# Nanobody replacements against a bacterial (2Fe-2S)-binding protein

Target (2Fe-2S)-binding protein: MAESHRVDLVAAFPPGERRIVVPFRGRAGIGVFNIAGAYHALRNICPHKSGPLCTGRVTGRAIATAPPSGRPLDDAGYQIERDGEIIRCPWHLWEFEIATGRCLVDPTVRVKTYPTAIEDGWVVVYADEADLPPQP

Starting nanobody, numbered sequentially along the chain: EVQLVESGGGLVQPGGSLRLSCTTSTSDFSKYNMGWYRQAPGKQRELVASILTAGTTYYADSMKGRFTISRDNARNTVFLEMNNLTTEDTAVYYCNAVKYNGFLRSDVYWGQGTQVTVSS

A model of the two together, with the target as the first chain:
């Protein structure tokens, strides 16, 4: 049997929000994120020390820039890129790409992701890729 | 408050093309994820395409290959190029802007919409 879970209605799940669900037995849960209309699902367990990853802060990546005035230590010495694409674990602040589950500081570390689809106006998460119905 | 103004809609024949534009009033446009949604009569609003601050794009599966989203941060504008249009693309198209604030909620803004009608 395919294992799937209706997360929320599309109309009730606007961009920039998340839902944390515990849809499948024996699991810590899944965080489902609406990133600008695209839905991504991550296991709610940080691979570092098992913290509740998807309860953390959605953020971006700070990138150093040259000071705009040429003066050292200007406040404009960095900017945030990819804002809204990164989830930061609340325990030890490890950061992961929401779309892929990849860890920012260690590319060999990854959080499990889950397939999502829109079905009959619902956002749906599946336990495995094999459970995802054929896409139109 | 961010104001979004869509333009470029109108009447077009099947197989035709349109380019939608959405211009914003904010000085920090580059910090917003931008998107296009549409709503046909009697249907729910659905994502067409979105483009994130770093340029990553997402498309609804049925739009892949026909529609292209892009942004021009210098002009505070997001575009939607629409090709090979069919009558099923008839809808009001809405511009959307989202700025994350690091919490469970984000700042979300919508435009008033622009009508696209595909008809012989």
């Amino acid at each position: 049997m395919a294992e799937s879970h209706r997360v929320d209605l599309v109309a009730a799940f606007p961009p920039g929000e998340r839902r944390i669900v515990v849809p499948f037995r024996g699991r810590a849960g899944i965080g489902v994120f609406n990133i600008a209309g695209a839905y991504h699902a991550l296991r709610n367990i940080c691979p570092h020390k098992s913290g509740p990853l998807c309860t953390g802060r959605v953020t971006g990546r700070a990138i150093a820039t040259a000071p705009p005035s040429g003066r050292p230590l200007d406040d404009a010495g960095y900017q945030i890129e990819r804002d809204g694409e990164i989830i930061r674990c609340p325990w030890h602040l490890w950061e992961f790409e929401i779309a892929t589950g990849r860890c920012l500081v260690d590319p060999t570390v990854r959080v499990k992701t889950y397939p999502t689809a829109i079905e009959d106006g619902w956002v749906v998460v599946y336990a495995d890729e094999a459970d995802l119905p054929p896409q139109p | 408050e961010v104001q979004l103004v869509e333009s470029g809609g109108g009447l077009v024949q099947p197989g035709g093309s349109l380019r939608l534009s959405c211009t914003t009033s904010t000085s920090d446009f580059s910090k917003y994820n931008m998107g296009w949604y549409r709503q046909a009569p009697g249907k729910q609003r659905e994502l067409v395409a979105s483009i994130l601050t770093a340029g990553t794009t997402y498309y609804a599966d049925s739009m892949k290959g026909r529609f292209t989203i892009s942004r021009d941060n210098a002009r505070n504008t997001v575009f939607l190029e629409m090709n090979n249009l069919t009558t099923e693309d008839t809808a009001v198209y809405y511009c959307n802007a989202v700025k994350y604030n690091g919490f469970l909620r984000s700042d979300v803004y919508w435009g008033q919409g622009t009508q696209v009608t595909v008809s012989s």

Nothing here is measured: the structures are predicted, and each effect on binding reflects a computational judgment of the interface.

## 1. Tyr100→Gln

What does Tyr100→Gln do in the binder's CDR3?

Computed binding drops sharply, so the starting nanobody remains the parent sequence. Tyr100 rests against target Gly16, Val58, Asp83 and Gly84, whereas the glutamine design cannot be placed reliably. Glutamine's flexible side chain may fit this spot poorly.

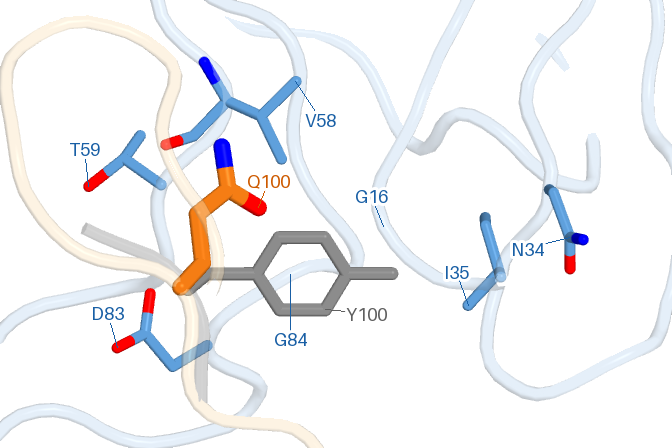
Tyr100→Gln overlaid on the parent pose near target Gly16, Val58 and Asp83, with the old side chain gray, the new orange and the target blue. In every panel, a dashed line is a polar contact in that particular model; the text follows the consensus of the predictions, so the two can differ.

## 2. Leu104→Glu

How does Leu104→Glu, also in CDR3, fare?

It sends computed binding far down and is discarded. Leu104 only grazes target Gly16 and Arg18, yet with glutamate no dependable complex emerges. An acid might have paired with Arg18, so these contacts do not explain the loss.

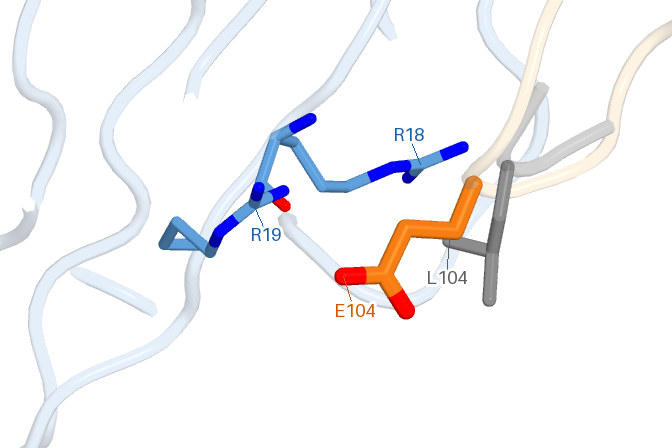
Leu104→Glu beside target Arg18 and Arg19.

## 3. Phe103→Leu

What follows from Phe103→Leu, a smaller hydrophobic residue in CDR3?

Computed binding goes up, and this design becomes the parent sequence. Both residues merely brush target Arg18, leaving the gain unexplained, though the ring appears dispensable.

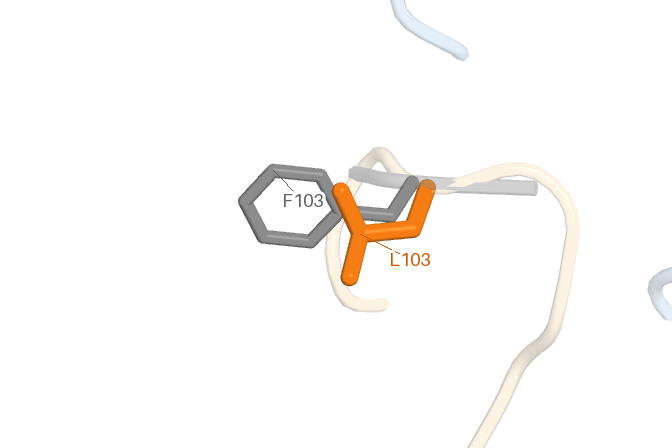
Phe103→Leu, with no target residue close enough to draw.

## 4. Asp107→Pro/Val108→Ala

What happens with Asp107→Pro/Val108→Ala, late in CDR3?

The pair raises computed binding and is carried forward. Position 107 has no lasting target contact before or after, and 108 still skims target Pro15. Elsewhere, binder Asn33 and Thr53 gain hydrogen bonds to target Asp83, while binder Leu104 stops packing against target Arg18. The effect may be indirect, through loop shape, and neither replacement can be credited alone.

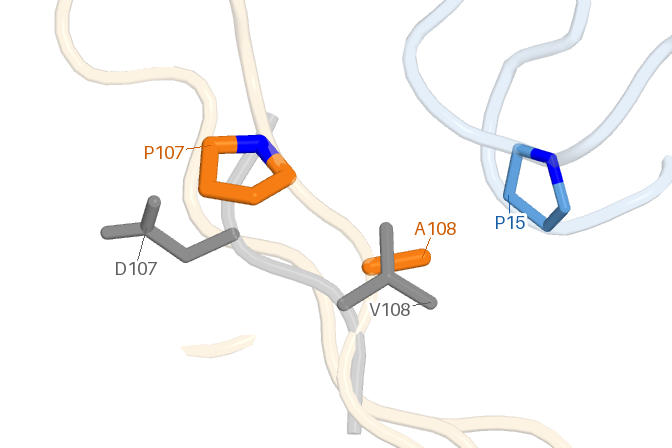
Asp107→Pro/Val108→Ala near target Pro15.

## 5. Asn96→Arg/Gly102→Leu

How does CDR3 respond to Asn96→Arg/Gly102→Leu?

Computed binding falls steeply, and the parent sequence stays. Asn96 hardly reaches target Pro15, but the Gly102 backbone hydrogen-bonds to target Arg57 and the Val58 backbone. The new design has no trustworthy placement. A side chain at 102 may obstruct that close approach, although arginine could also contribute.

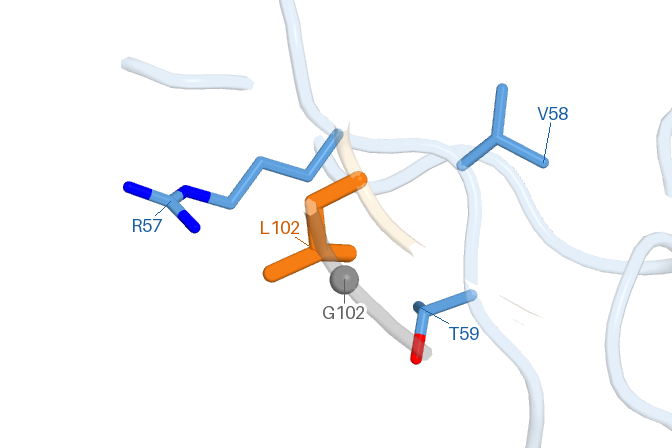
Gly102→Leu overlaid on the parent pose beside target Arg57, Val58 and Thr59.

## 6. Asn33→His

What is the effect of Asn33→His in CDR1?

Computed binding goes down, so asparagine is retained. Asn33 hydrogen-bonds to both the side chain and backbone of target Asp83, and histidine keeps only the backbone bond. Binder Tyr37 and Thr53 also lose their bonds to the target backbone, and binder Tyr100 leaves target Ile35. The bulkier ring may nudge the interface out of alignment.

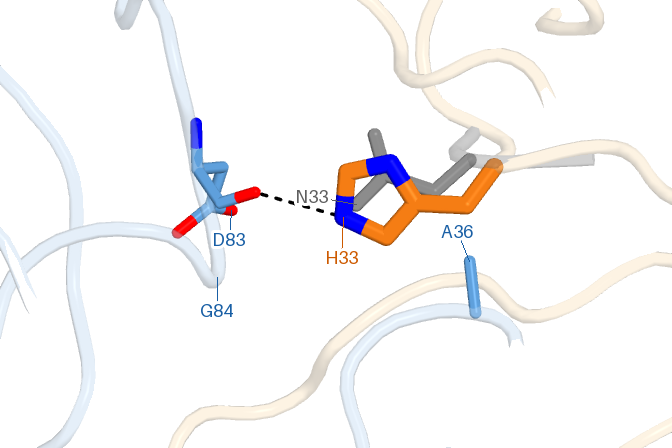
Asn33→His near target Ala36, Asp83 and Gly84.

## 7. Ala54→Ser/Tyr100→Asn

What comes of Ala54→Ser/Tyr100→Asn, spanning CDR2 and CDR3?

Computed binding rises, and both replacements enter the parent sequence. Ser54 keeps alanine's packing against target Arg82 and adds a hydrogen bond to target Glu85. Asn100 gives up tyrosine's bonds to the target backbone at Gly16, Asn34 and Ala36. It still lies against target Val58, Asp83 and Gly84, and bonds to Asp83 and the Val58 backbone.

The backbone of binder residues 101–103 gains bonds to target Arg57 and Arg18, while binder Asn33 and Thr53 lose theirs to Asp83. Short polar side chains may let the loops settle better, but their separate contributions are unknown.

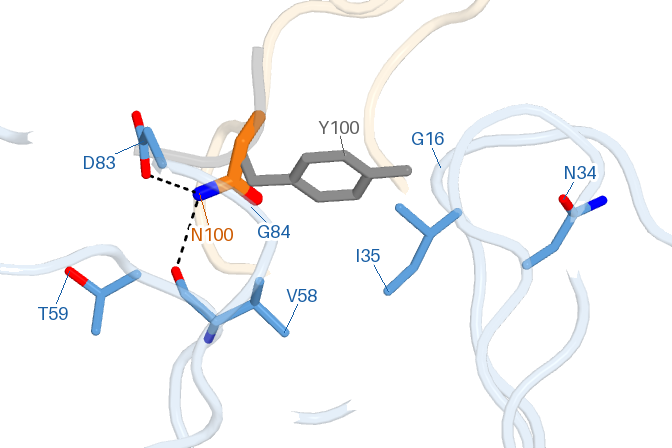
Tyr100→Asn among target Gly16, Asn34, Val58, Asp83 and Gly84.

## 8. Asn33→Ile/Leu52→Tyr

How does Asn33→Ile/Leu52→Tyr, in CDR1 and CDR2, compare?

A large fall in computed binding rules it out. Asn33 now only skirts the target, while Leu52 nestles against target Ile35 and Glu85. With both replaced, the binder's position is uncertain. Tyrosine may be too bulky for leucine's place.

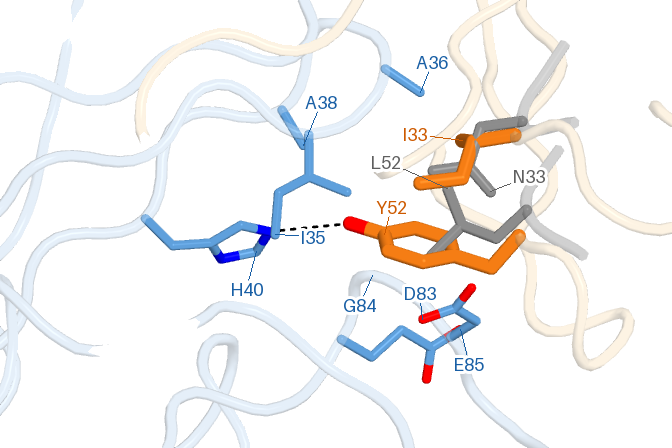
Asn33→Ile/Leu52→Tyr near target Ile35, Ala36, Asp83 and Glu85.

## 9. Leu52→Asn/Leu103→Gly

What if CDR2 and CDR3 receive Leu52→Asn/Leu103→Gly?

Computed binding goes far down, and both leucines stay. Asn52 trades packing against target Ile35 and Glu85 for hydrogen bonds to Asp83, while the Gly103 backbone still bonds to target Arg18. The binder shifts, and its Leu47 and Ser50 lose target Gly37 and Ala36, respectively. New polar contacts apparently cannot make up for the original fit.

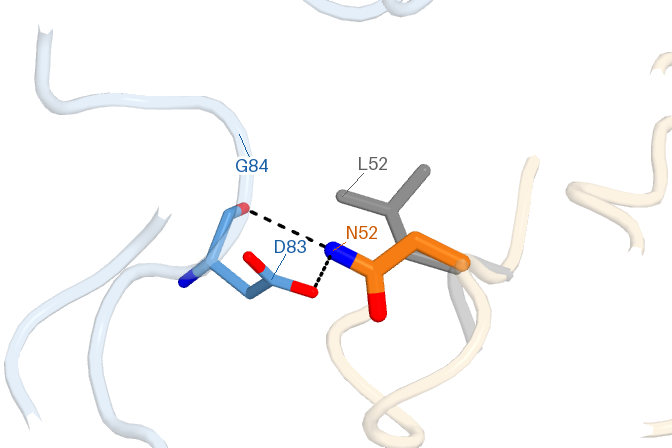
Leu52→Asn near target Asp83 and Gly84, with the parent overlaid on the new pose.

## 10. Ser54→Gln

What does Ser54→Gln, lengthening a CDR2 side chain, do?

It greatly lowers computed binding and is dropped. Serine touches target Arg82 and bonds to Glu85, whereas glutamine yields no convincing complex. Since alanine and serine both fit, this position probably needs a small residue.

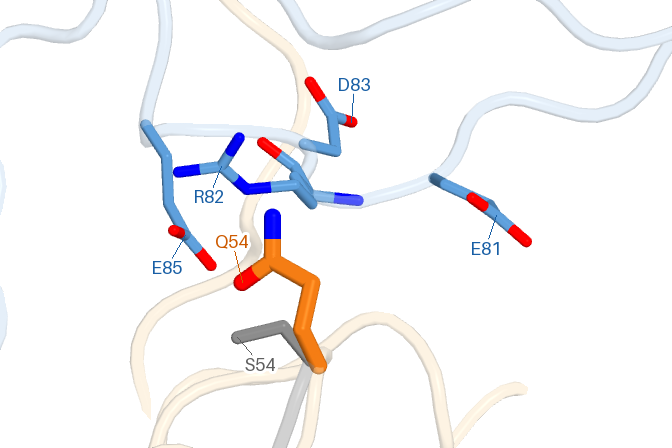
Ser54→Gln overlaid on the parent pose near target Arg82, Asp83 and Glu85.

## 11. Ser50→Arg/Asn101→Leu

Where does Ser50→Arg/Asn101→Leu, in CDR2 and CDR3, lead?

Computed binding plunges, leaving the parent sequence unchanged. Ser50 sits against target Ala36 and bonds to its backbone, and the Asn101 backbone bonds to target Arg57. The design finds no settled position. Arginine may crowd serine's niche, though its effect is not isolated.

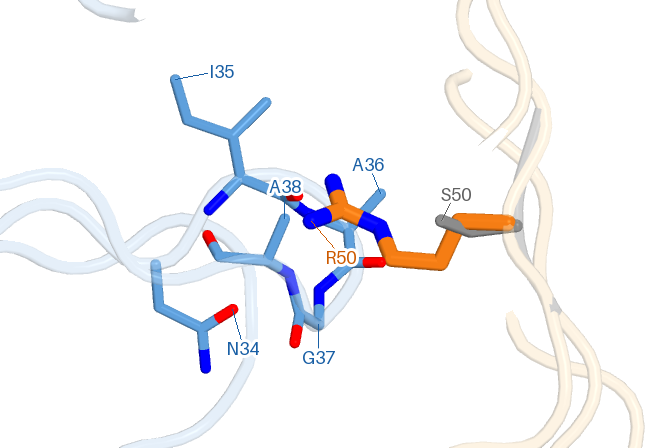
Ser50→Arg overlaid on the parent pose beside target Ile35, Ala36 and Gly37.

## 12. Leu52→Pro/Gly102→Arg

How do the same loops take Leu52→Pro/Gly102→Arg?

With computed binding far lower, neither replacement is kept. No credible pose preserves Leu52's packing against target Ile35 and Glu85, or Gly102's bonds to target Arg18 and Val58. Proline may distort CDR2, and arginine adds bulk and positive charge near target arginines.

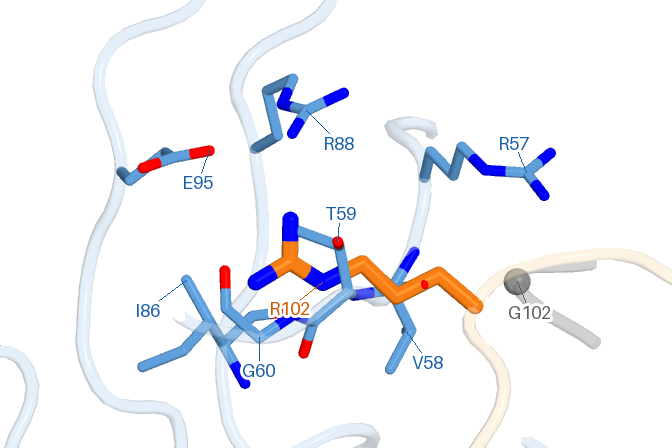
Gly102→Arg overlaid on the parent pose near target Arg57, Val58 and Arg88.

## 13. Leu52→Tyr/Asn101→Asp

What about Leu52→Tyr/Asn101→Asp?

Computed binding declines heavily, and the parent sequence stands. The complex is too uncertain to assign new contacts. Aspartate might seem suited to target Arg57, but Asn101 contacts that residue through its backbone. Tyrosine at binder position 52, shared with design 8, is a plausible but unproven cause.

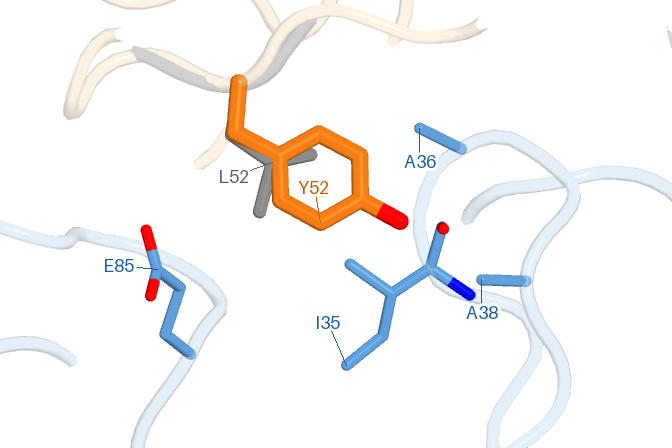
Leu52→Tyr overlaid on the parent pose near target Ile35, Ala38 and Glu85.

## 14. Asn100→Lys/Leu103→Ile

What results from Asn100→Lys/Leu103→Ile in CDR3?

The design is set aside after a steep drop in computed binding. In the parent, Asn100 bonds to target Val58 and Asp83, and the Leu103 backbone to target Arg18. The new design has no reliable pose. Lysine may be too long despite complementing Asp83's charge, or isoleucine's branching may strain the loop.

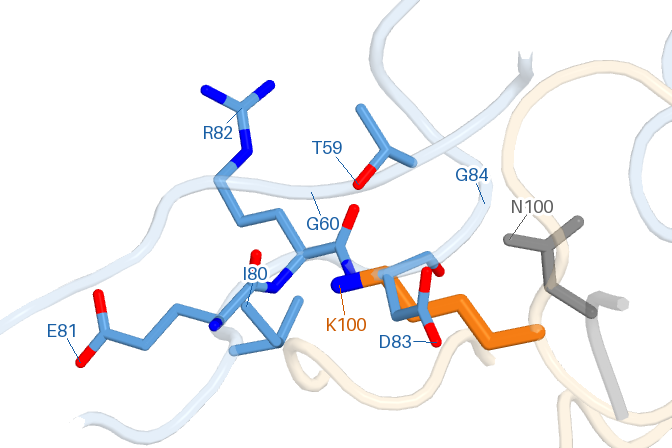
Asn100→Lys overlaid on the parent pose near target Thr59, Asp83 and Gly84.

## 15. Gly102→Val/Leu103→Trp

What does Gly102→Val/Leu103→Trp do to the CDR3 contact?

Computed binding goes sharply down, and the pair is rejected. Both original residues bond through their backbones to target Arg18, and Gly102 also to target Val58. The enlarged loop cannot be placed with confidence, perhaps because added bulk keeps its backbone from the target.

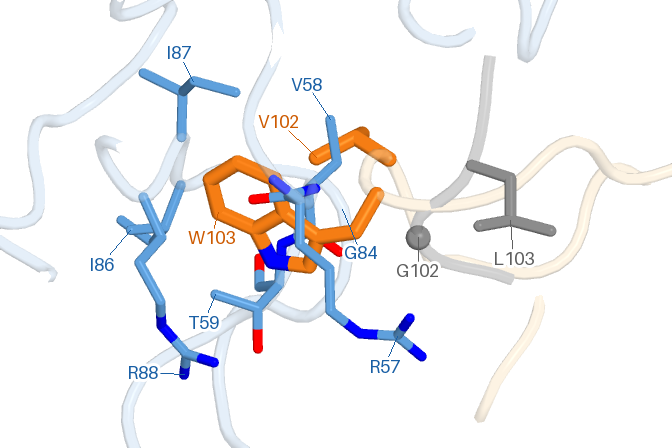
Gly102→Val/Leu103→Trp overlaid on the parent pose near target Arg57, Val58 and Ile86.

## What the target wants from a binder

Design 7 is the best overall, with computed binding far above the start and a confidently predicted interface. It carries Ala54→Ser/Tyr100→Asn/Phe103→Leu/Asp107→Pro/Val108→Ala.

Final sequence: EVQLVESGGGLVQPGGSLRLSCTTSTSDFSKYNMGWYRQAPGKQRELVASILTSGTTYYADSMKGRFTISRDNARNTVFLEMNNLTTEDTAVYYCNAVKNNGLLRSPAYWGQGTQVTVSS

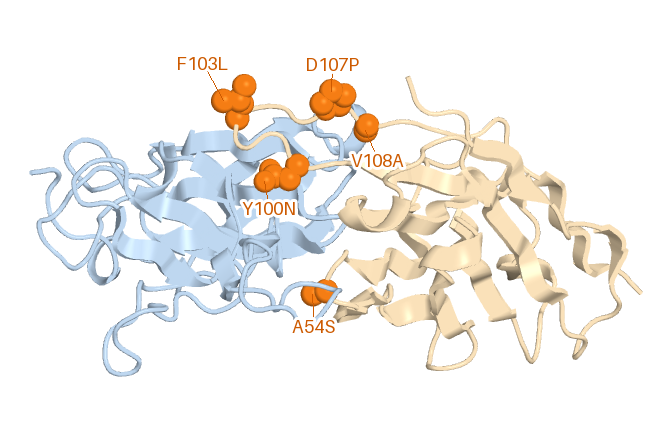
The final complex, with the target pale blue, the binder pale orange and side chains that differ from the start as orange spheres.

In CDR2, the predictions favor small Ser50 against target Ala36, aliphatic Leu52 against target Ile35, and small, polar Ser54 beside target Glu85. In CDR3, they favor compact, polar Asn100 by target Val58 and Asp83. Next come binder Asn101, Gly102, Leu103 and Leu104, a stretch whose backbone bonds to target Arg57, Val58 and Arg18.

The modelled interface also uses untested binder positions: Tyr37 and Leu47 at target Gly37, Tyr58 at target His40, Val98 and Trp110 at target Pro15, Ser106 at target Gly16, and Arg105 in a salt bridge with target Glu17.

The predictions disfavor glutamine at binder position 54 or 100, glutamate at 104 and, less strongly, histidine at 33. They also argue against disturbing Ser50, Leu52, Asn101 or Gly102, although that evidence comes entirely from paired replacements.